# Editing a minibinder against a Bacillus DUF2283 protein

The target is a DUF2283 domain-containing protein from Bacillus.

Target sequence: MKRTISYDQTIDIGYIYLLPPGIGTIKETIELDVNECVNADIDKQGRVAGLELFAKEAEVLKHTPVYEDELSLRFTDQEVLSTYHLSGIEFQFSTPDHNGLIGITIVDPLRYNIKRKTRKKPF

Starting binder: SEVIIEPILGLTIIIIVEDGEITFIVYAPEPLDENRRSHLEKILNFIKGVVEKHLGIKLRKRVEIYV

A model of the two together, with the target as the first chain:
Amino acid sequence: MKRTISYDQTIDIGYIYLLPPGIGTIKETIELDVNECVNADIDKQGRVAGLELFAKEAEVLKHTPVYEDELSLRFTDQEVLSTYHLSGIEFQFSTPDHNGLIGITIVDPLRYNIKRKTRKKPF
Amino acid sequence: SEVIIEPILGLTIIIIVEDGEITFIVYAPEPLDENRRSHLEKILNFIKGVVEKHLGIKLRKRVEIYV
């Protein structure tokens, strides 16, 4: 399964769809407390439907992800040095101060209607 | 030049830069409440700043929203 990702370098904005696009489903947009350049579009069921990335944080979207499955999306092989959690999503950053978003993982798959097999998933 | 962006699900934004002005034409499938309008304004101001930096000039902003 591949997620829809858009990036426009002329305005330094990128977008990652975590749920299929739908009209009228977004209740609010939340700016991450730790990084104002990463915003979460929250649907009426409290799920992150998509991510708005701005400025330097959007630049990671220039490249094809290095890994993706039903739960995870990773853009680089860099070491994860910090994380932030919102609405069952783990945001993974390449710096200790939550800059340099390099991946996300759905850590509450039932909230996102994802059935997991019995195998353990490494990060 | 025209640029189409969907940074908020369901919106289409057309950006026109000419004569010292940046115009945002926004198509929304339904009326925007106050929270979503405020968020849209933040996005449009961000885009204006990036374009101004690239061009090395200051631009007047114009916004047209169509439902």

All structures and changes in binding described here are computed predictions, not measurements.

## 1. L9G

L9G, in a binder loop, is predicted to strengthen binding. The leucine rests against target Y15 and I26, whereas the glycine makes a backbone hydrogen bond to target D41. Binder E30 also gains a salt bridge to target K44, and binder R36 a hydrogen bond to the backbone of target I26. A smaller, more flexible residue may let this region settle into place. This candidate becomes the reference.

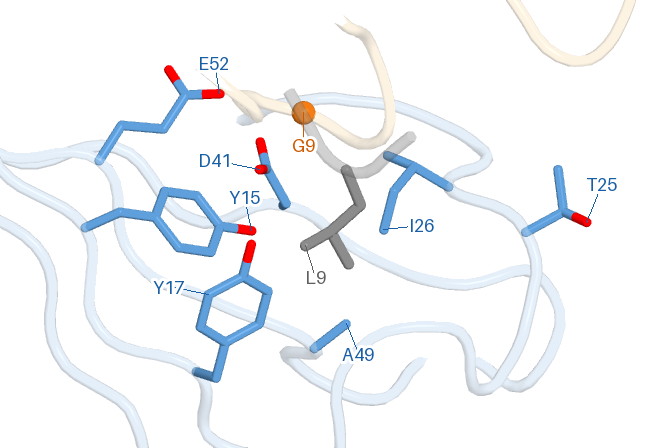
L9G, with the old residue in gray, the new one in orange and target residues, including Y15, I26 and D41, in blue. Only one of the repeated predictions is pictured each time, with dashes for its possible hydrogen bonds; some don't hold up in repeat predictions, and the text doesn't count them.

## 2. E30W/R36I

E30W/R36I is a large predicted loss. In the binder loop, tryptophan lies against target G24, T25 and I26 but gives up the salt bridge to target K44. On the helix, isoleucine still touches target E28 but cannot hydrogen-bond to target I26. Either missing polar contact could be responsible.

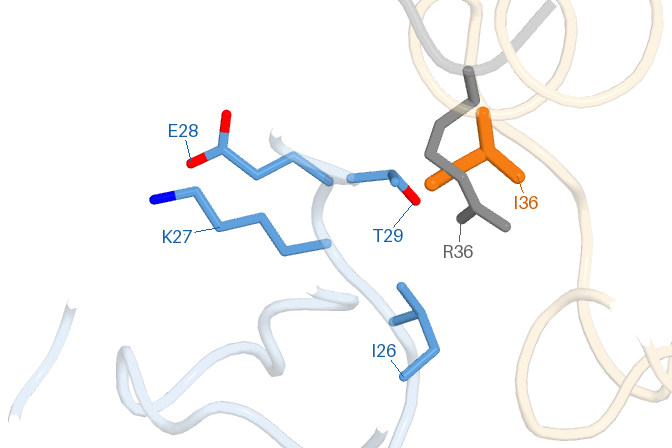
R36I beside target I26, K27, E28 and T29.

## 3. E6R/R36A

E6R/R36A ranks far worse than the reference. On the binder's first strand, arginine removes a negative charge near target D8, but touches target S6 instead of D8 and I11. Alanine at binder position 36 loses the arginine's hold on target I26 and E28. Any relief from charge repulsion appears to be outweighed.

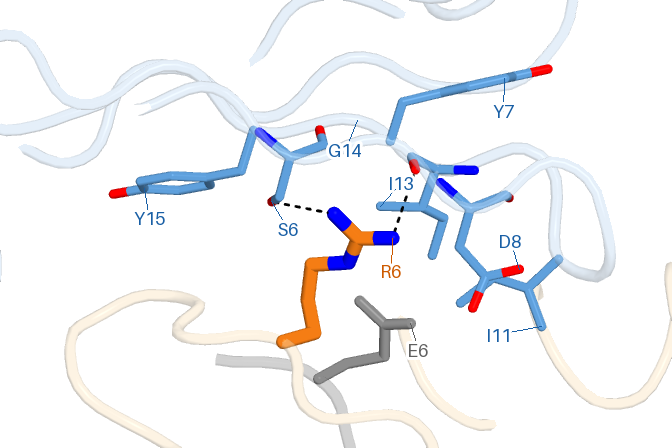
E6R with target S6, D8 and I11 nearby.

## 4. I15V/R36E

I15V/R36E is predicted to be very harmful. In the reference, I15 on the binder's second strand touches target I11, while binder R36 bonds to the backbone of target I26. Glutamate cannot donate that hydrogen bond, but the candidate has no reliable placement on the target, so the cause is uncertain.

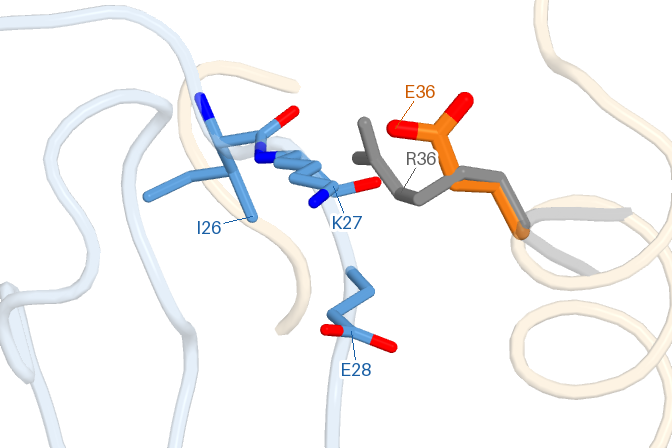
R36E laid onto the reference pose, near target I26, K27 and E28.

## 5. E30R

E30R is predicted to weaken binding sharply. The loop glutamate touches target T25 and pairs with target K44, so arginine would plausibly turn attraction into repulsion. Where this candidate would sit is too uncertain to confirm that.

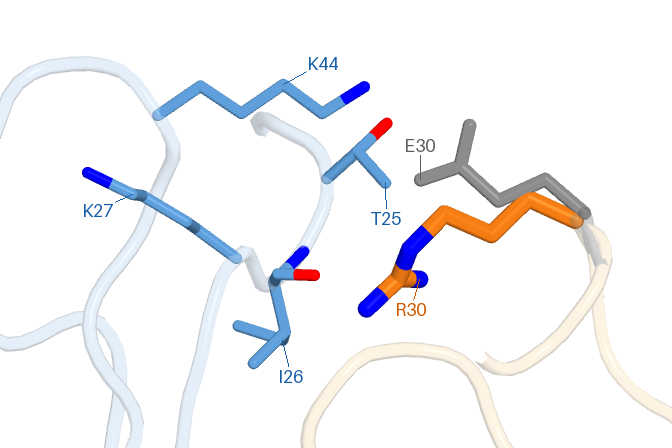
E30R overlaid on the reference pose, with target T25 and K44.

## 6. F46M

The helix edit F46M ranks far worse. Phenylalanine nestles among target D12, I13, F54 and A55, and with methionine no dependable complex emerges. A flexible chain probably cannot fill this patch as a broad, rigid ring does.

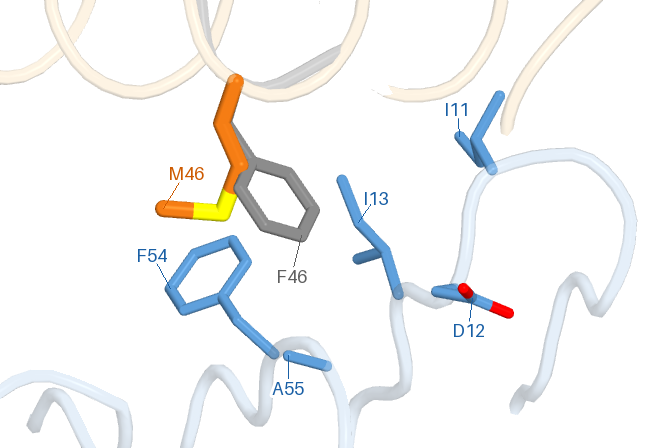
F46M among target D12, I13, F54 and A55.

## 7. I15V/R36Q

I15V/R36Q is a predicted loss. The shorter valine no longer steadily reaches target I11. Glutamine keeps the hydrogen bond to the backbone of target I26 but loses the packing against target I26 and E28. Preserving that bond is apparently not enough, though either edit could account for the drop.

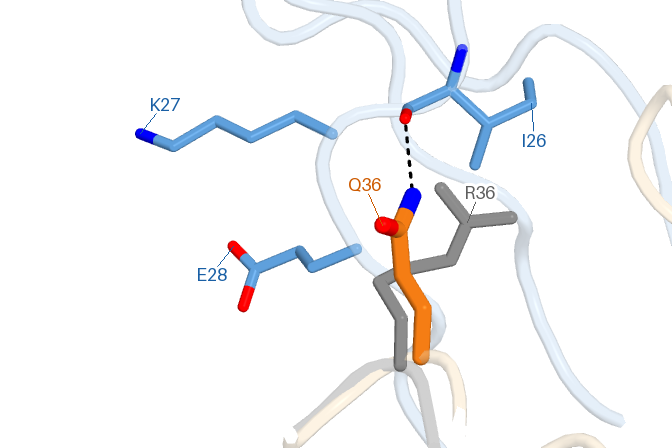
R36Q next to target I26, K27 and E28.

## 8. V51L/H54K

V51L/H54K, both on the binder helix, is predicted to be helpful. Valine only grazes target I11, and the longer leucine rests against it. Histidine has no lasting partner, while lysine forms a salt bridge with target D12 and hydrogen bonds to the backbone of target Q9 and T10. Binder I4 also meets target T10. Either edit may contribute, and both enter the reference.

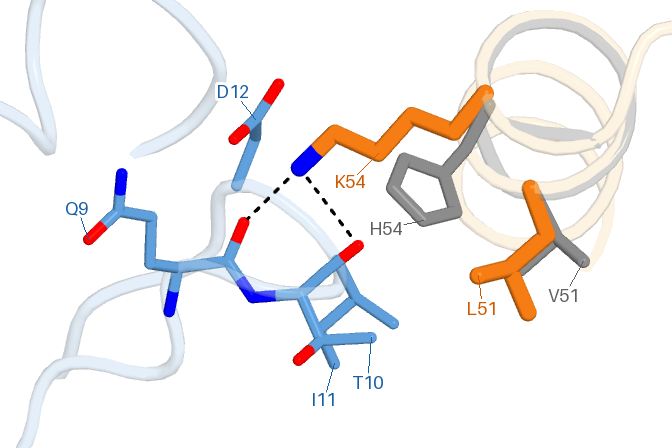
V51L and H54K facing target Q9, T10, I11 and D12.

## 9. R36K

R36K is predicted to be harmless, ranking about level with the reference. Lysine retains the hydrogen bond to the backbone of target I26, and its packing moves to target K27. A long, positively charged donor seems to serve in either form. The reference keeps arginine.

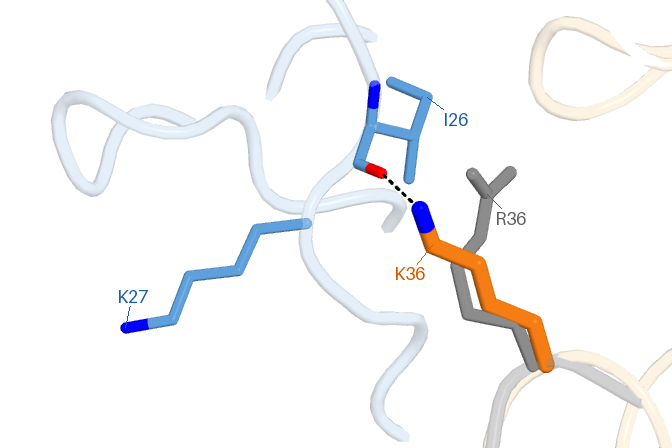
R36K alongside target I26 and K27.

## 10. G10D

The loop edit G10D is a predicted gain. Glycine hardly reaches target I26, but aspartate leans on it and hydrogen-bonds to its backbone. Next door, binder G9 gains a backbone hydrogen bond to target Y17. The loop appears better anchored, and G10D is carried forward.

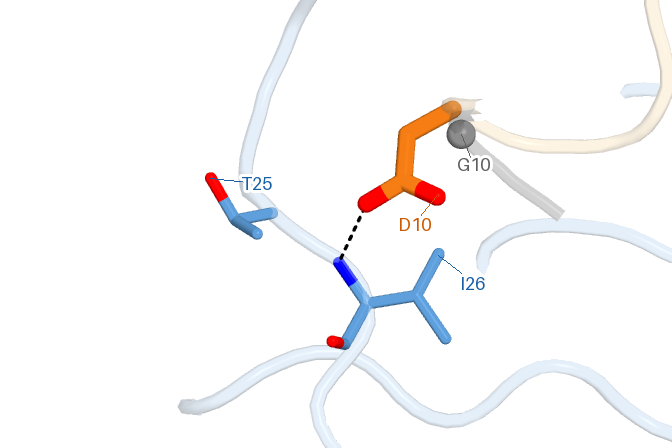
G10D beside target T25 and I26.

## 11. G9L/I43M

G9L/I43M is predicted to weaken binding greatly. In the reference, the backbone of binder G9 bonds to target Y17, and I43 on the binder helix touches target F54. The candidate cannot be placed with confidence. Restoring leucine is suspect given the first candidate, but methionine may add to the cost.

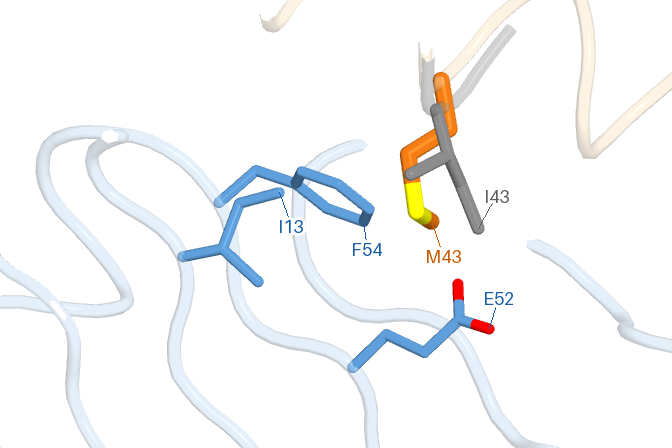
I43M laid onto the reference pose, near target I13, E52 and F54.

## 12. I43V

With I43V, the ranking is essentially unchanged. Valine is smaller but still branched and hydrophobic, and it maintains the contact with target F54. Isoleucine's extra carbon looks dispensable, though I43 stays in the reference.

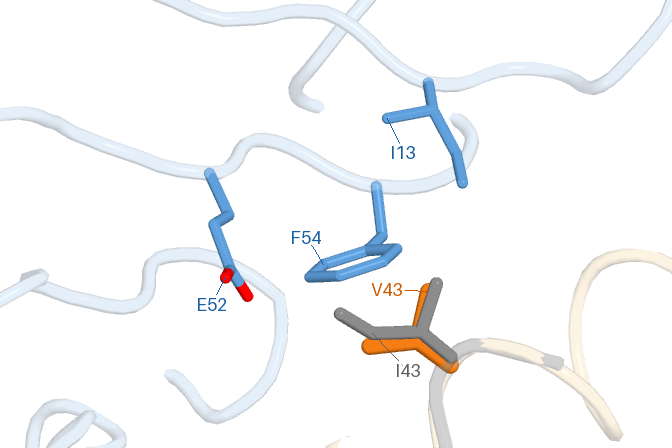
I43V with target I13, E52 and F54.

## 13. D33N

D33N, in a binder loop, is predicted to be neutral. Aspartate makes no persistent contact, whereas asparagine hydrogen-bonds to the backbone of target K27. Binder N35 also picks up target E28 and T29. These added contacts do not explain the flat result, and the edit is not kept.

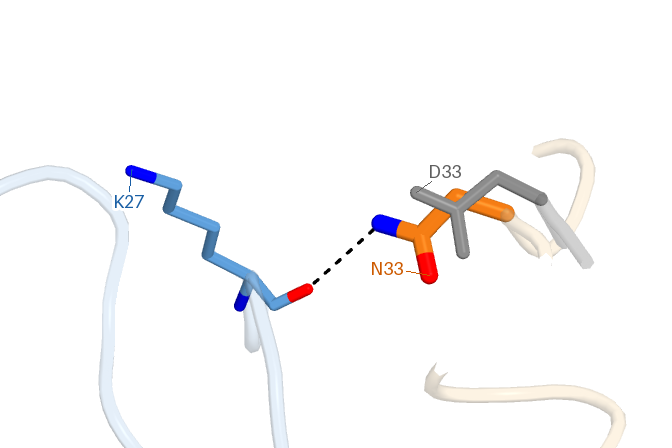
D33N next to target K27.

## 14. K42G

K42G brings a large predicted loss. It removes a salt bridge from the binder helix to target E31 and leaves no trustworthy binding arrangement. Glycine also tends to destabilize helices, so both charge pairing and folding may suffer.

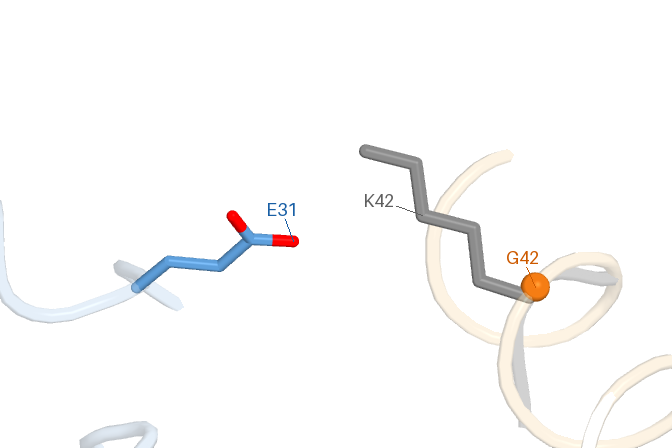
K42G overlaid on the reference pose, opposite target E31.

## 15. E2M/E6F

E2M/E6F, on the binder's first strand, ranks better. Methionine reaches target T10, where glutamate had no stable contact. Phenylalanine removes the like charge beside target D8 and spreads over target S6, Y7, D8, I11, I13 and G14. Less repulsion and broader packing are plausible reasons, although neither edit is tested alone. Both join the reference.

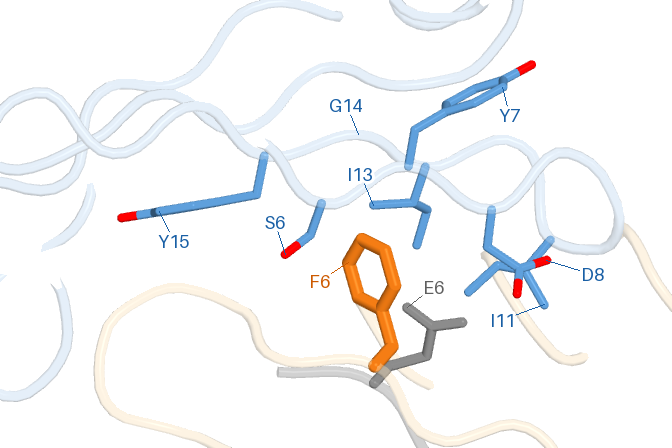
E6F against target S6, Y7, D8, I11, I13 and G14.

## 16. I43V/L51H

I43V/L51H is predicted to be strongly harmful. The binder sits differently, with its V43 against target I11 and I13 instead of F54. Histidine loses the leucine's contacts with target T10 and I11. Since I43V alone is tolerated in an earlier reference, the more polar residue at binder position 51 is the likelier cause.

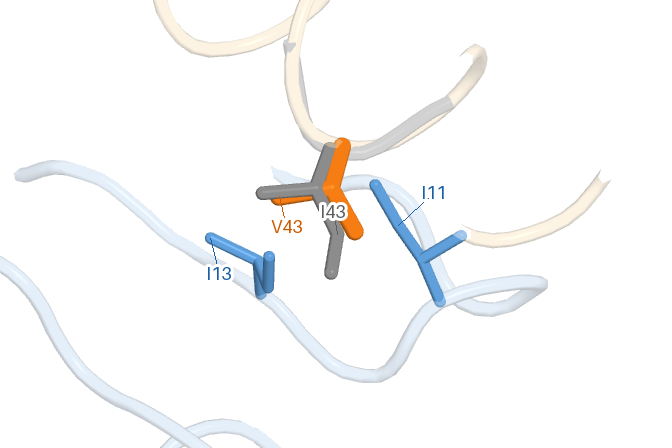
I43V near target I11 and I13, with the old binder laid onto the new pose.

## 17. I8H/F46M

I8H/F46M ranks far below the reference. On the first strand, histidine keeps the isoleucine's contacts with target Y15 and E52 and adds a hydrogen bond to the latter. Methionine holds on to target F54 but loses target D12, I13 and A55. Given its result alone, F46M probably drives the decline.

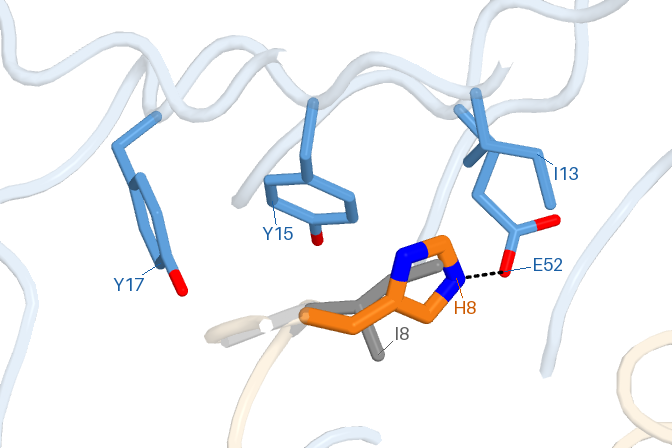
I8H among target I13, Y15, Y17 and E52.

## 18. D10L/V50A

D10L/V50A leaves predicted binding about the same. In the loop, leucine trades the hydrogen bond to target I26 for wider packing across target G22, T25 and I26. On the helix, alanine keeps target I11 but loses D12. Binder R36 lets go of target I26, and binder E30 swaps its salt bridge for a hydrogen bond to target T25. Gains and losses may cancel, and neither edit is kept.

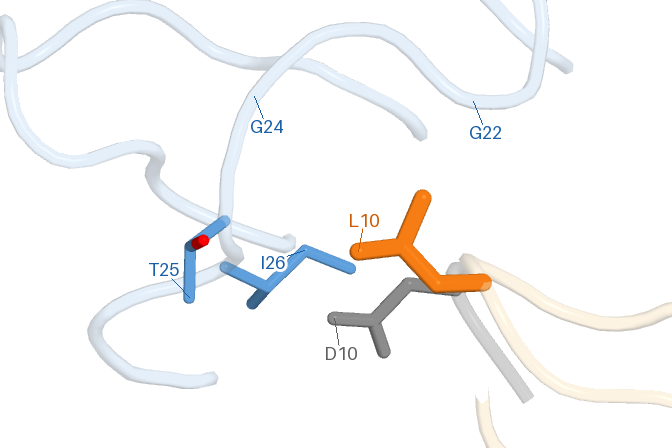
D10L beside target G22, G24, T25 and I26.

## What this target wants from a binder

The best design is candidate 15, which carries E2M/E6F/L9G/G10D/V51L/H54K and ranks far better than the start.

Final binder: SMVIIFPIGDLTIIIIVEDGEITFIVYAPEPLDENRRSHLEKILNFIKGVLEKKLGIKLRKRVEIYV

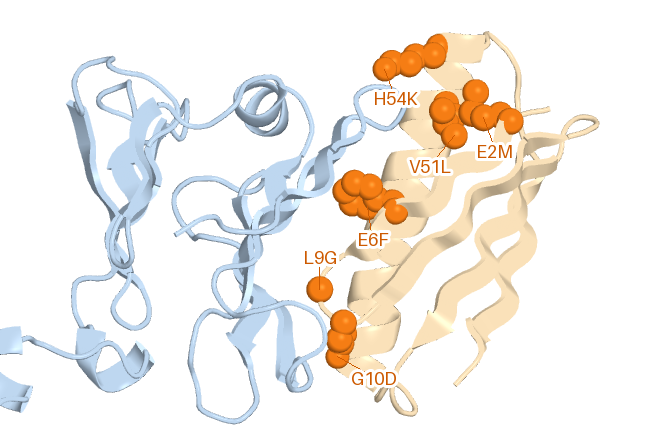
The final complex, with the target in pale blue, the binder in pale orange and side chains that differ from the start as orange spheres.

The predictions favor hydrophobic cover over target I11, I13 and F54, supplied by binder F6, I15, I43, F46, I47, V50 and L51. The case for an aromatic ring is clearest at binder position 46, while 43 and 50 appear to tolerate smaller nonpolar residues.

Around this core, they favor complementary charges: binder E30 with target K44, binder K42 with target E31, and binder K54 with target D12. Binder position 36 accepts arginine or lysine. Its other replacements all rank worse, though each comes with a second edit. In the binder loop, glycine is preferred over leucine at 9, and position 10 seems to benefit from a side chain that reaches target I26.

The binder edits they most clearly discourage are charge reversal at 30, glycine at 42 and methionine at 46, with histidine at 51 a probable addition. An extra hydrogen bond does not by itself guarantee a predicted gain.